Client: The target is a heavy metal-binding protein from Pseudomonadota: MTHAELSIQGMTCQHCVAAVEKALRKIPEVQSVIVQLDTQSATVEGTSLNPETLIQAIEEEGYTAQAR

The starting antibody Fv, numbered sequentially along each chain, is: VH: EVQLVESGGGLVQPGGSLRLSCAASGFPFDAGQMHWVRQAPGKGLEWVARIRPPTGKTRYADSVKGRFTISADTSKNTAYLQMNSLRAEDTAVYYCSRDDYDYDHAFGVWGQGTLVTVSS VL: DIQMTQSPSSLSASVGDRVTITCRASQDILDDLAWYQQKPGKAPKLLIYSADILQSGVPSRFSGSRSGTDFTLTISSLQPEDFATYYCQQGFMGRYTFGQGTKVEIK

The predicted pose of the binder on its target:
């Protein structure tokens, strides 16, 4: 998987967006991340992405996420 | 101007309960995670629990899981620690702290601490 | 859980000495390590985050470094106000543990 789209719940401000972006960018397989507050979503590009790994990174920041 | 103020500490018997409060001011309450960190007399720091206030998602240290509950009231900018089934080893100063994305999960803001003594 | 092994547990030093404190993580934590100073009766104070970034207002004699899972706090020239207990803390992927602390005492 080289592309993932995630729904996220609990982001209320740009600080939340920054926290989620930073968490996802630390994953070695991730090459780019766009997190959007208004749509409560993330778009992730990379190599050999594992959706469960992406979701867990977001949840360890205290949000919830699902693959779309 | 950023402040965390703990309250609710005191003397309690083993098996008892106590509720700590942490009033936050000077920052967006929803922007970071709220934590409790404790320090037994003469000992090191021990992380206890955290909450992300908007989602209510929590995590606990194994030593308190099932006995302590962290919660938050975003309308009051306040986090809480409900401590049940208290044991002598829970005796400590309890600090409230906050992490945010600027510090990579480091605790940039701490309260003054509130003492909990569990003794017969 | 990620264990943080901090050493030494205490040391004695003189004003002007170079002091080095280490923490080793039990697994890779990237740069997600912070250093704190604590004086008796006070809350901890953040010194360094992300392994080597100095917190605002902290003197430049404090520095941090990383080599793999080994992290070092250095005080280049110890001052009288630096006698305190120092802790490392990891926060990798939202998990939190502290080292056991290093007490720095006047010789």
């Amino acid at each position: 998987m080289t592309h993932a789209e995630l729904s996220i719940q609990g982001m209320t401000c740009q600080h939340c967006v920054a926290a989620v972006e930073k968490a996802l960018r630390k994953i070695p397989e991730v090459q780019s991340v766009i997190v959007q507050l208004d749509t409560q979503s993330a778009t992730v590009e990379g190599t050999s992405l594992n959706p469960e790994t992406l979701i867990q990174a977001i949840e360890e920041e205290g949000y919830t996420a699902q693959a779309r | 101007e950023v402040q965390l103020v703990e309250s609710g500490g005191g003397l309690v018997q083993p098996g008892g309960s106590l509720r700590l409060s942490c009033a936050a001011s000077g920052f967006p309450f929803d922007a970071g995670q709220m934590h409790w960190v404790r320090q037994a007399p003469g000992k090191g720091l021990e992380w206890v629990a955290r909450i992300r206030p908007p989602t209510g998602k929590t995590r606990y240290a194994d030593s308190v899981k099932g006995r302590f509950t962290i919660s938050a009231d975003t309308s009051k900018n306040t986090a809480y620690l409900q401590m049940n089934s208290l044991r002598a080893e829970d005796t400590a100063v309890y600090y409230c702290s906050r992490d945010d994305y600027d510090y990579d999960h480091a605790f940039g803001v701490w309260g003054q601490g509130t003492l909990v003594t569990v003794s017969s | 859980d990620i264990q943080m092994t901090q050493s030494p547990s205490s040391l004695s030093a003189s004003v002007g000495d170079r002091v080095t404190i280490t923490c080793r993580a039990s697994q890779d934590i990237l740069d997600d390590l912070a250093w704190y100073q604590q004086k008796p009766g006070k809350a901890p104070k953040l010194l360094i985050y992300s392994a080597d970034i100095l917190q605002s207002g902290v003197p430049s004699r404090f520095s941090g470094s990383r080599s793999g899972t080994d992290f070092t706090l250095t005080i280049s020239s110890l001052q009288p106000e630096d006698f305190a207990t120092y802790y490392c803390q990891q926060g990798f992927m939202g998990r939190y543990t502290f080292g056991q602390g290093t007490k720095v005492e006047i010789k």

Consultant: Everything I say about structure and binding is computed rather than measured.

Client: Would heavy-chain Gln33→Met bind more weakly or more strongly than the starting design?

Consultant: More strongly, by prediction, so it becomes the reference. In CDR-H1, glutamine grazes target Glu61 and methionine grazes Glu60 too, while heavy-chain His105 stops packing against Glu61. These faint contacts don't explain the gain.

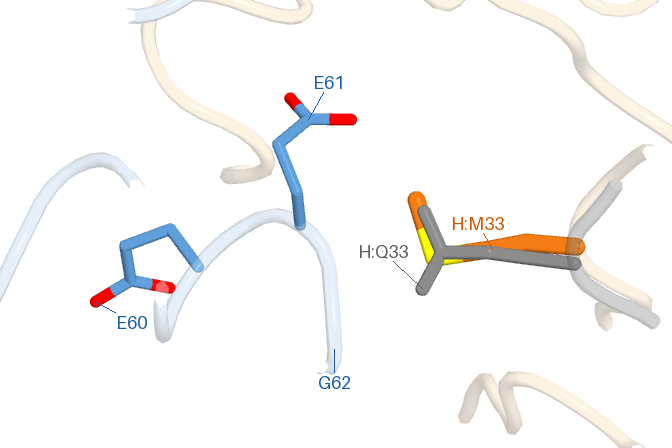
Heavy-chain Gln33→Met, old side chain gray and new orange, with target Glu60, Glu61 and Gly62 in blue. The close-ups each come from a single predicted structure, whose polar contacts are dashed; some don't hold up in repeat predictions, and the text doesn't count them.

Client: With heavy-chain Thr55→Arg, would the binder hold on more firmly?

Consultant: No, less firmly, the prediction says. This CDR-H2 threonine rests against target Gly10 and Tyr63 and hydrogen-bonds to the Gly62 backbone. Arginine yields no reliable pose, perhaps being too long for that spot.

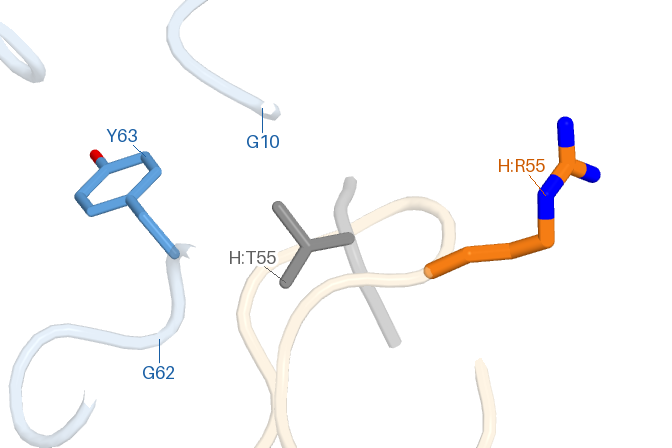
Heavy-chain Thr55→Arg beside target Gly10, Gly62 and Tyr63.

Client: Is heavy-chain Arg52→Thr/Arg59→His beneficial?

Consultant: No, it is predicted to be highly detrimental, and its placement is uncertain. In CDR-H2, Arg52 salt-bridges target Glu61, hydrogen-bonds to its backbone and to Tyr63, and packs along Glu61 through Tyr63. Arg59 salt-bridges target Glu60. Removing both charges probably leaves this acidic patch poorly matched.

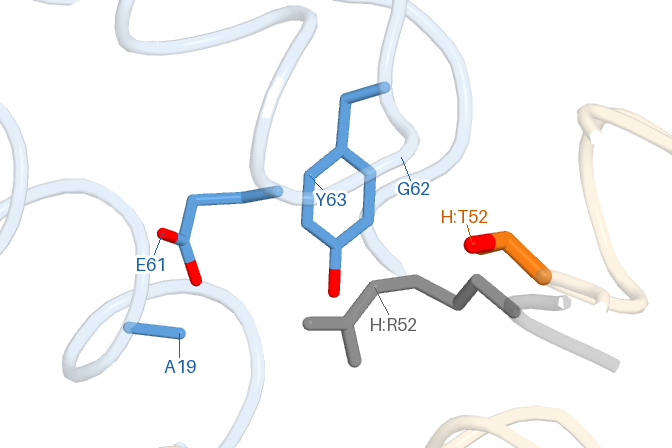
Heavy-chain Arg52→Thr near target Glu61, Gly62 and Tyr63.

Client: How does heavy-chain Asp30→Tyr/Arg52→Tyr alter the interaction?

Consultant: The modelled interaction is greatly diminished, with no dependable pose. Asp30 in CDR-H1 only brushes target Thr12, so I suspect position 52, where tyrosine offers bulk but no charge for target Glu61.

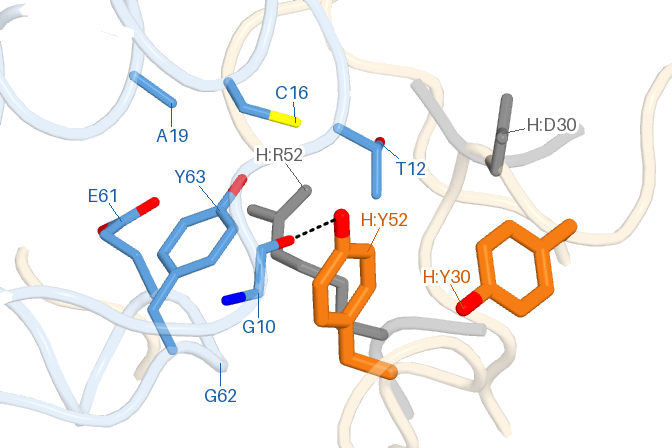
Heavy-chain Asp30→Tyr/Arg52→Tyr near target Thr12, Glu61 and Tyr63.

Client: If we swap in heavy-chain Pro54→Val/light-chain Gly94→Ser, does the hold differ?

Consultant: Yes, it is predicted to hold better, and both mutations join the reference. Valine in CDR-H2 packs against target Thr12, where proline had no lasting contact. In CDR-L3, glycine only skimmed target Glu60, whereas serine lies against it and hydrogen-bonds to its backbone. Either could supply the gain.

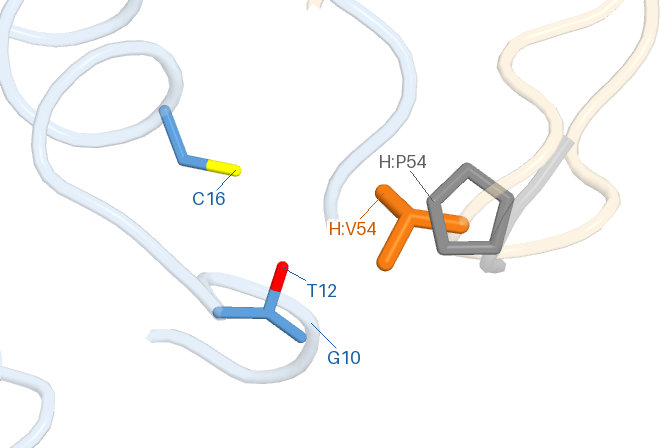
Heavy-chain Pro54→Val near target Gly10, Thr12 and Cys16.

Client: How would heavy-chain Arg52→Gly/Val54→Ile change engagement?

Consultant: It sharply weakens predicted engagement, leaving no trustworthy pose. Isoleucine slightly enlarges the side chain facing target Thr12, but glycine removes the one bonding to target Glu61 and Tyr63, the likelier cause.

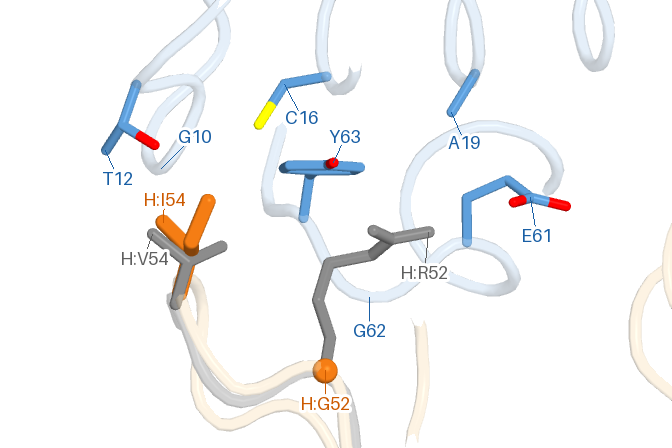
Heavy-chain Arg52→Gly/Val54→Ile, laid onto the earlier design's pose, near target Thr12, Glu61 and Tyr63.

Client: Would heavy-chain Tyr101→Phe bind more weakly or more strongly than the reference?

Consultant: More weakly, by prediction. Both CDR-H3 rings cover target Ala18 and Ala19, and the backbone hydrogen bond to target Lys22 survives. Phenylalanine trades packing on Lys22 for target His15, which doesn't clearly explain the loss.

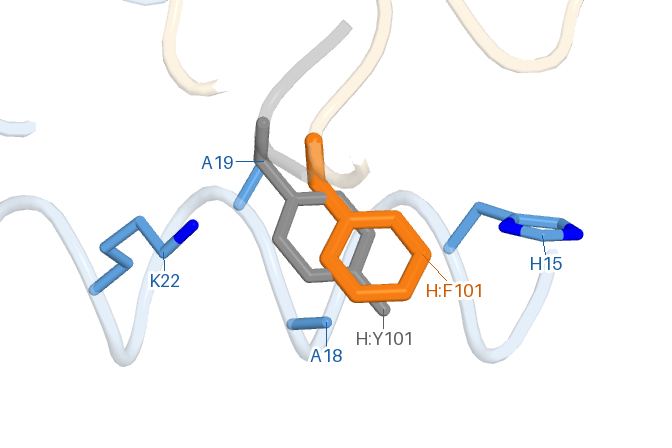
Heavy-chain Tyr101→Phe with target His15, Ala18, Ala19 and Lys22.

Client: Would heavy-chain Tyr101→His/Asp104→Gly give a firmer hold?

Consultant: No, a much looser one is expected. Histidine hydrogen-bonds to target His15 and still covers Ala18, but loses Ala19 and Lys22. Glycine, also in CDR-H3, gives up aspartate's salt bridges to target Lys22 and Lys26. The loop seems to lose much of its grip on this helix.

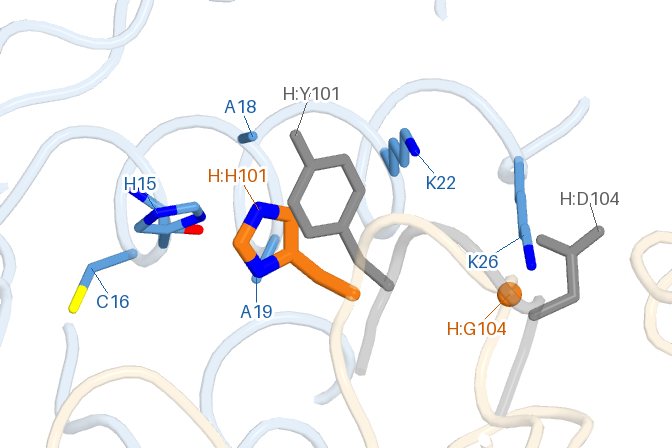
Heavy-chain Tyr101→His/Asp104→Gly with target His15, Ala18, Lys22 and Lys26.

Client: Can heavy-chain Arg50→Ser be regarded as beneficial?

Consultant: No, it is computed to be severely detrimental, with no convincing pose. This CDR-H2 arginine hydrogen-bonds to the backbone of target Glu60. Serine presumably cannot reach, and it removes positive charge beside the target's glutamates.

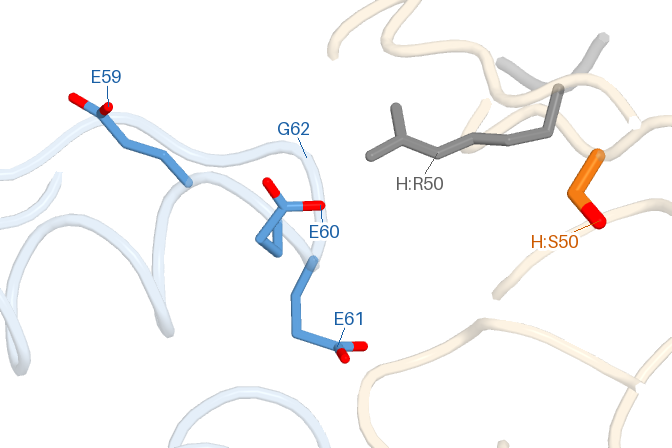
Heavy-chain Arg50→Ser near target Glu59, Glu60 and Glu61.

Client: What does heavy-chain Lys57→Ala/Asp102→Glu do to the interaction?

Consultant: The predicted interaction is enhanced, and both mutations enter the reference. Alanine in CDR-H2 keeps lysine's packing on target Gly62. In CDR-H3, glutamate just reaches target Lys22, where aspartate had no stable contact, while light-chain Met93 leaves target Ala57. Charge attraction to Lys22 may help, but neither mutation is isolated.

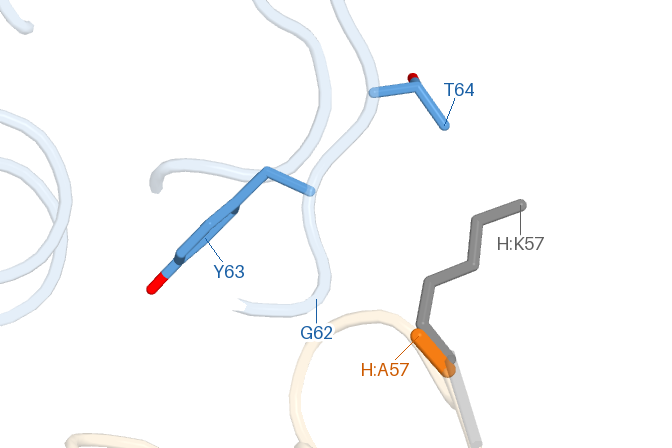
Heavy-chain Lys57→Ala near target Gly62, Tyr63 and Thr64.

Client: Does heavy-chain Ala31→Asp hold the target any differently?

Consultant: Yes, it loses hold in the model. In CDR-H1, aspartate keeps alanine's contact with target His15 and adds Cys13, but heavy-chain Asp104 loses its salt bridge to target Lys22. That distant loss may outweigh the extra packing.

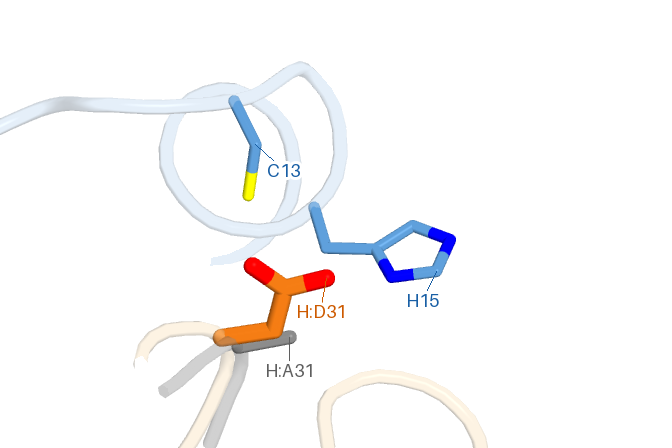
Heavy-chain Ala31→Asp beside target Cys13 and His15.

Client: How would heavy-chain Ala31→Ser/Arg52→Lys affect engagement?

Consultant: Predicted engagement weakens greatly, and the pose is unresolved. Serine is a modest change beside target His15. Lysine keeps the charge but probably cannot match arginine's spread of hydrogen bonds to target Glu61 and Tyr63. Arg52 never changes alone in these variants, so its role remains an inference.

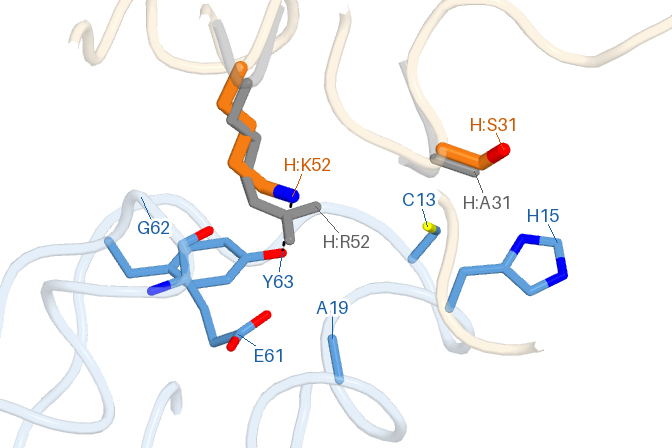
Heavy-chain Ala31→Ser/Arg52→Lys near target His15, Glu61 and Tyr63.

Client: Would light-chain Met93→Arg bind more weakly or more strongly?

Consultant: More strongly, by prediction, making it the reference. Methionine in CDR-L3 simply lies against target Gln56 and Glu60. Arginine keeps the Glu60 packing, salt-bridges it and hydrogen-bonds to Gln56, apparently suiting this polar, acidic surface.

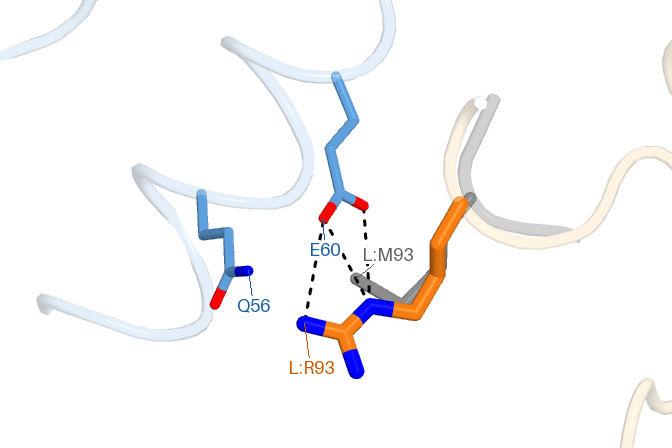
Light-chain Met93→Arg with target Gln56 and Glu60.

Client: Would heavy-chain Met33→Lys/light-chain Arg93→Phe hold more firmly?

Consultant: No, far less firmly in the model. Lysine replaces methionine's packing on target Glu61 with a salt bridge. Phenylalanine rests on target Ala57 and Glu60 but forfeits arginine's polar bonds. That loss could be responsible, as could crowding lysine near the heavy-chain arginines.

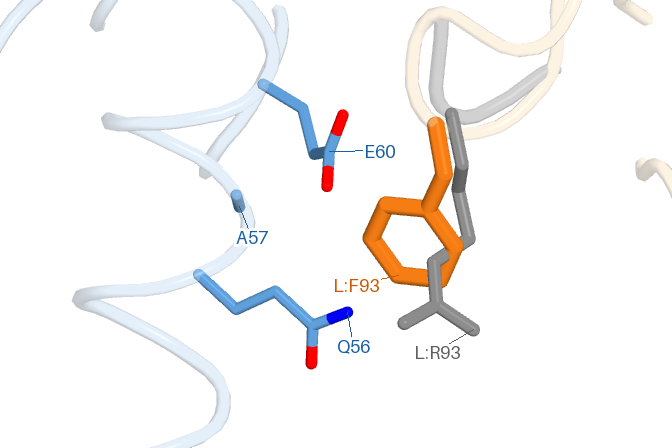
Light-chain Arg93→Phe with target Gln56, Ala57 and Glu60.

Client: Is light-chain Tyr96→Phe beneficial?

Consultant: No, it is predicted to be inconsequential, so the reference stands. Neither CDR-L3 ring touches the target consistently. Light-chain Arg93 loses its polar bonds, while light-chain Ser94 rearranges its hydrogen bonding to target Glu60 and heavy-chain Tyr101 packs on target Lys22. These shifts may cancel.

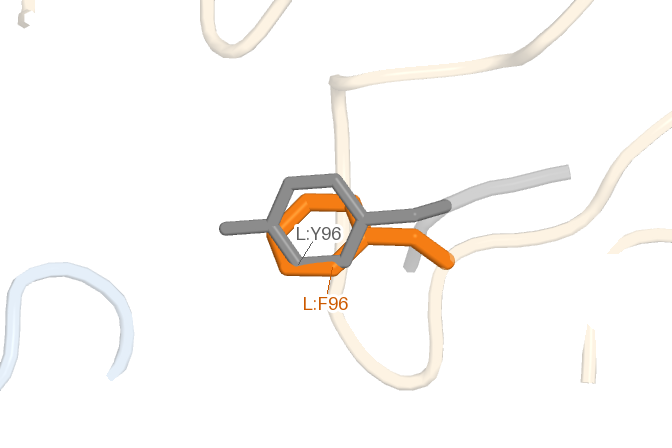
Light-chain Tyr96→Phe, with no target residue close enough to draw.

Client: How does heavy-chain Ala31→Asp/Tyr101→Phe alter the interaction?

Consultant: It leaves the predicted interaction about unaltered, so we keep the reference. Aspartate adds target Cys13 and a hydrogen bond to His15. Phenylalanine covers target His15 and Ala18, losing Ala19 and the Lys22 bond, and heavy-chain Arg52 stops packing on target Glu61. Each mutation alone hurt an earlier reference; the new hydrogen bond may compensate here.

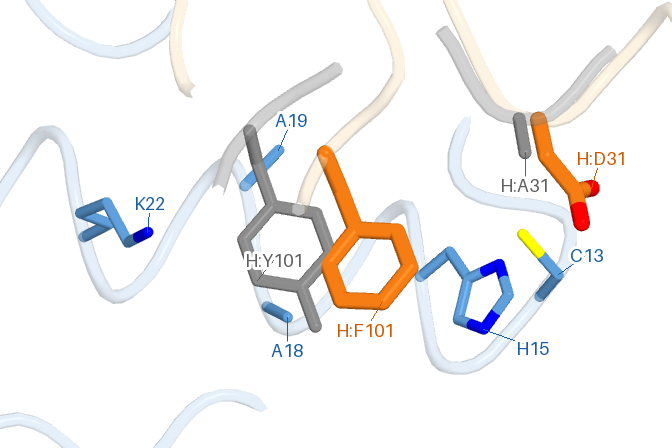
Heavy-chain Ala31→Asp/Tyr101→Phe with target Cys13, His15, Ala18 and Lys22.

Client: If we swap in heavy-chain Asp104→Gln/His105→Arg, does the hold change?

Consultant: Yes, it is expected to lose hold. Arginine in CDR-H3 turns histidine's hydrogen bond with target Glu61 into a salt bridge, and heavy-chain Tyr101 shifts from target Ala19 to His15. Neutral glutamine abandons both target lysines, probably the greater cost.

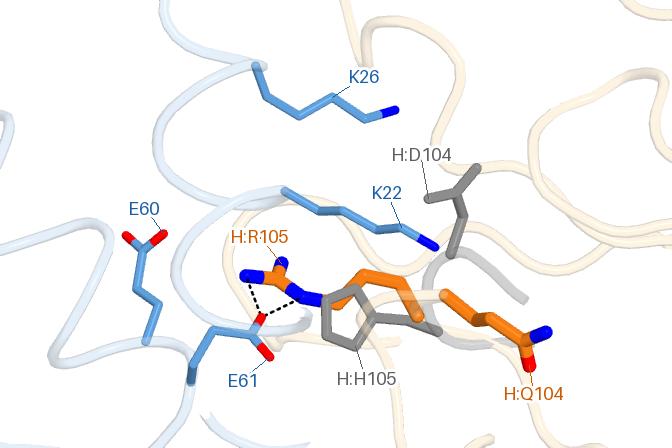
Heavy-chain Asp104→Gln/His105→Arg with target Lys22, Lys26 and Glu61.

Client: Which design is best overall?

Consultant: The one carrying heavy-chain Gln33→Met/Pro54→Val/Lys57→Ala/Asp102→Glu and light-chain Met93→Arg/Gly94→Ser. It is predicted to bind far better than the start, with a confidently modelled interface.

Its sequence is: VH: EVQLVESGGGLVQPGGSLRLSCAASGFPFDAGMMHWVRQAPGKGLEWVARIRPVTGATRYADSVKGRFTISADTSKNTAYLQMNSLRAEDTAVYYCSRDDYEYDHAFGVWGQGTLVTVSS VL: DIQMTQSPSSLSASVGDRVTITCRASQDILDDLAWYQQKPGKAPKLLIYSADILQSGVPSRFSGSRSGTDFTLTISSLQPEDFATYYCQQGFRSRYTFGQGTKVEIK

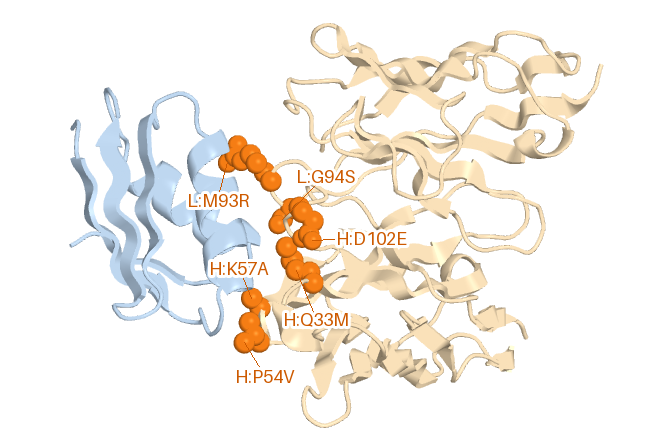
The final complex, target pale blue and binder pale orange, with side chains that differ from the start as orange spheres.

Client: What does this target want from a binder?

Consultant: The predictions favor matching two oppositely charged patches. Around target Glu60, Glu61 and Tyr63, they favor arginines at heavy-chain 50 and 52 and light-chain 93, supported by hydrogen bonds from heavy-chain His105 and light-chain Ser94. Target Lys22 and Lys26 suit acidic partners, supplied by heavy-chain Asp104 and light-chain Asp32.

Elsewhere they favor tyrosine at heavy-chain 101 over target Ala18 and Ala19, methionine at heavy-chain 33 against target Glu61, and compact heavy-chain residues at 31, 54, 55 and 57. They argue against replacing heavy-chain Arg50 or Arg52, neutralizing Asp104, or putting arginine at 55. A new salt bridge is no sure gain when existing bonds are given up alongside it.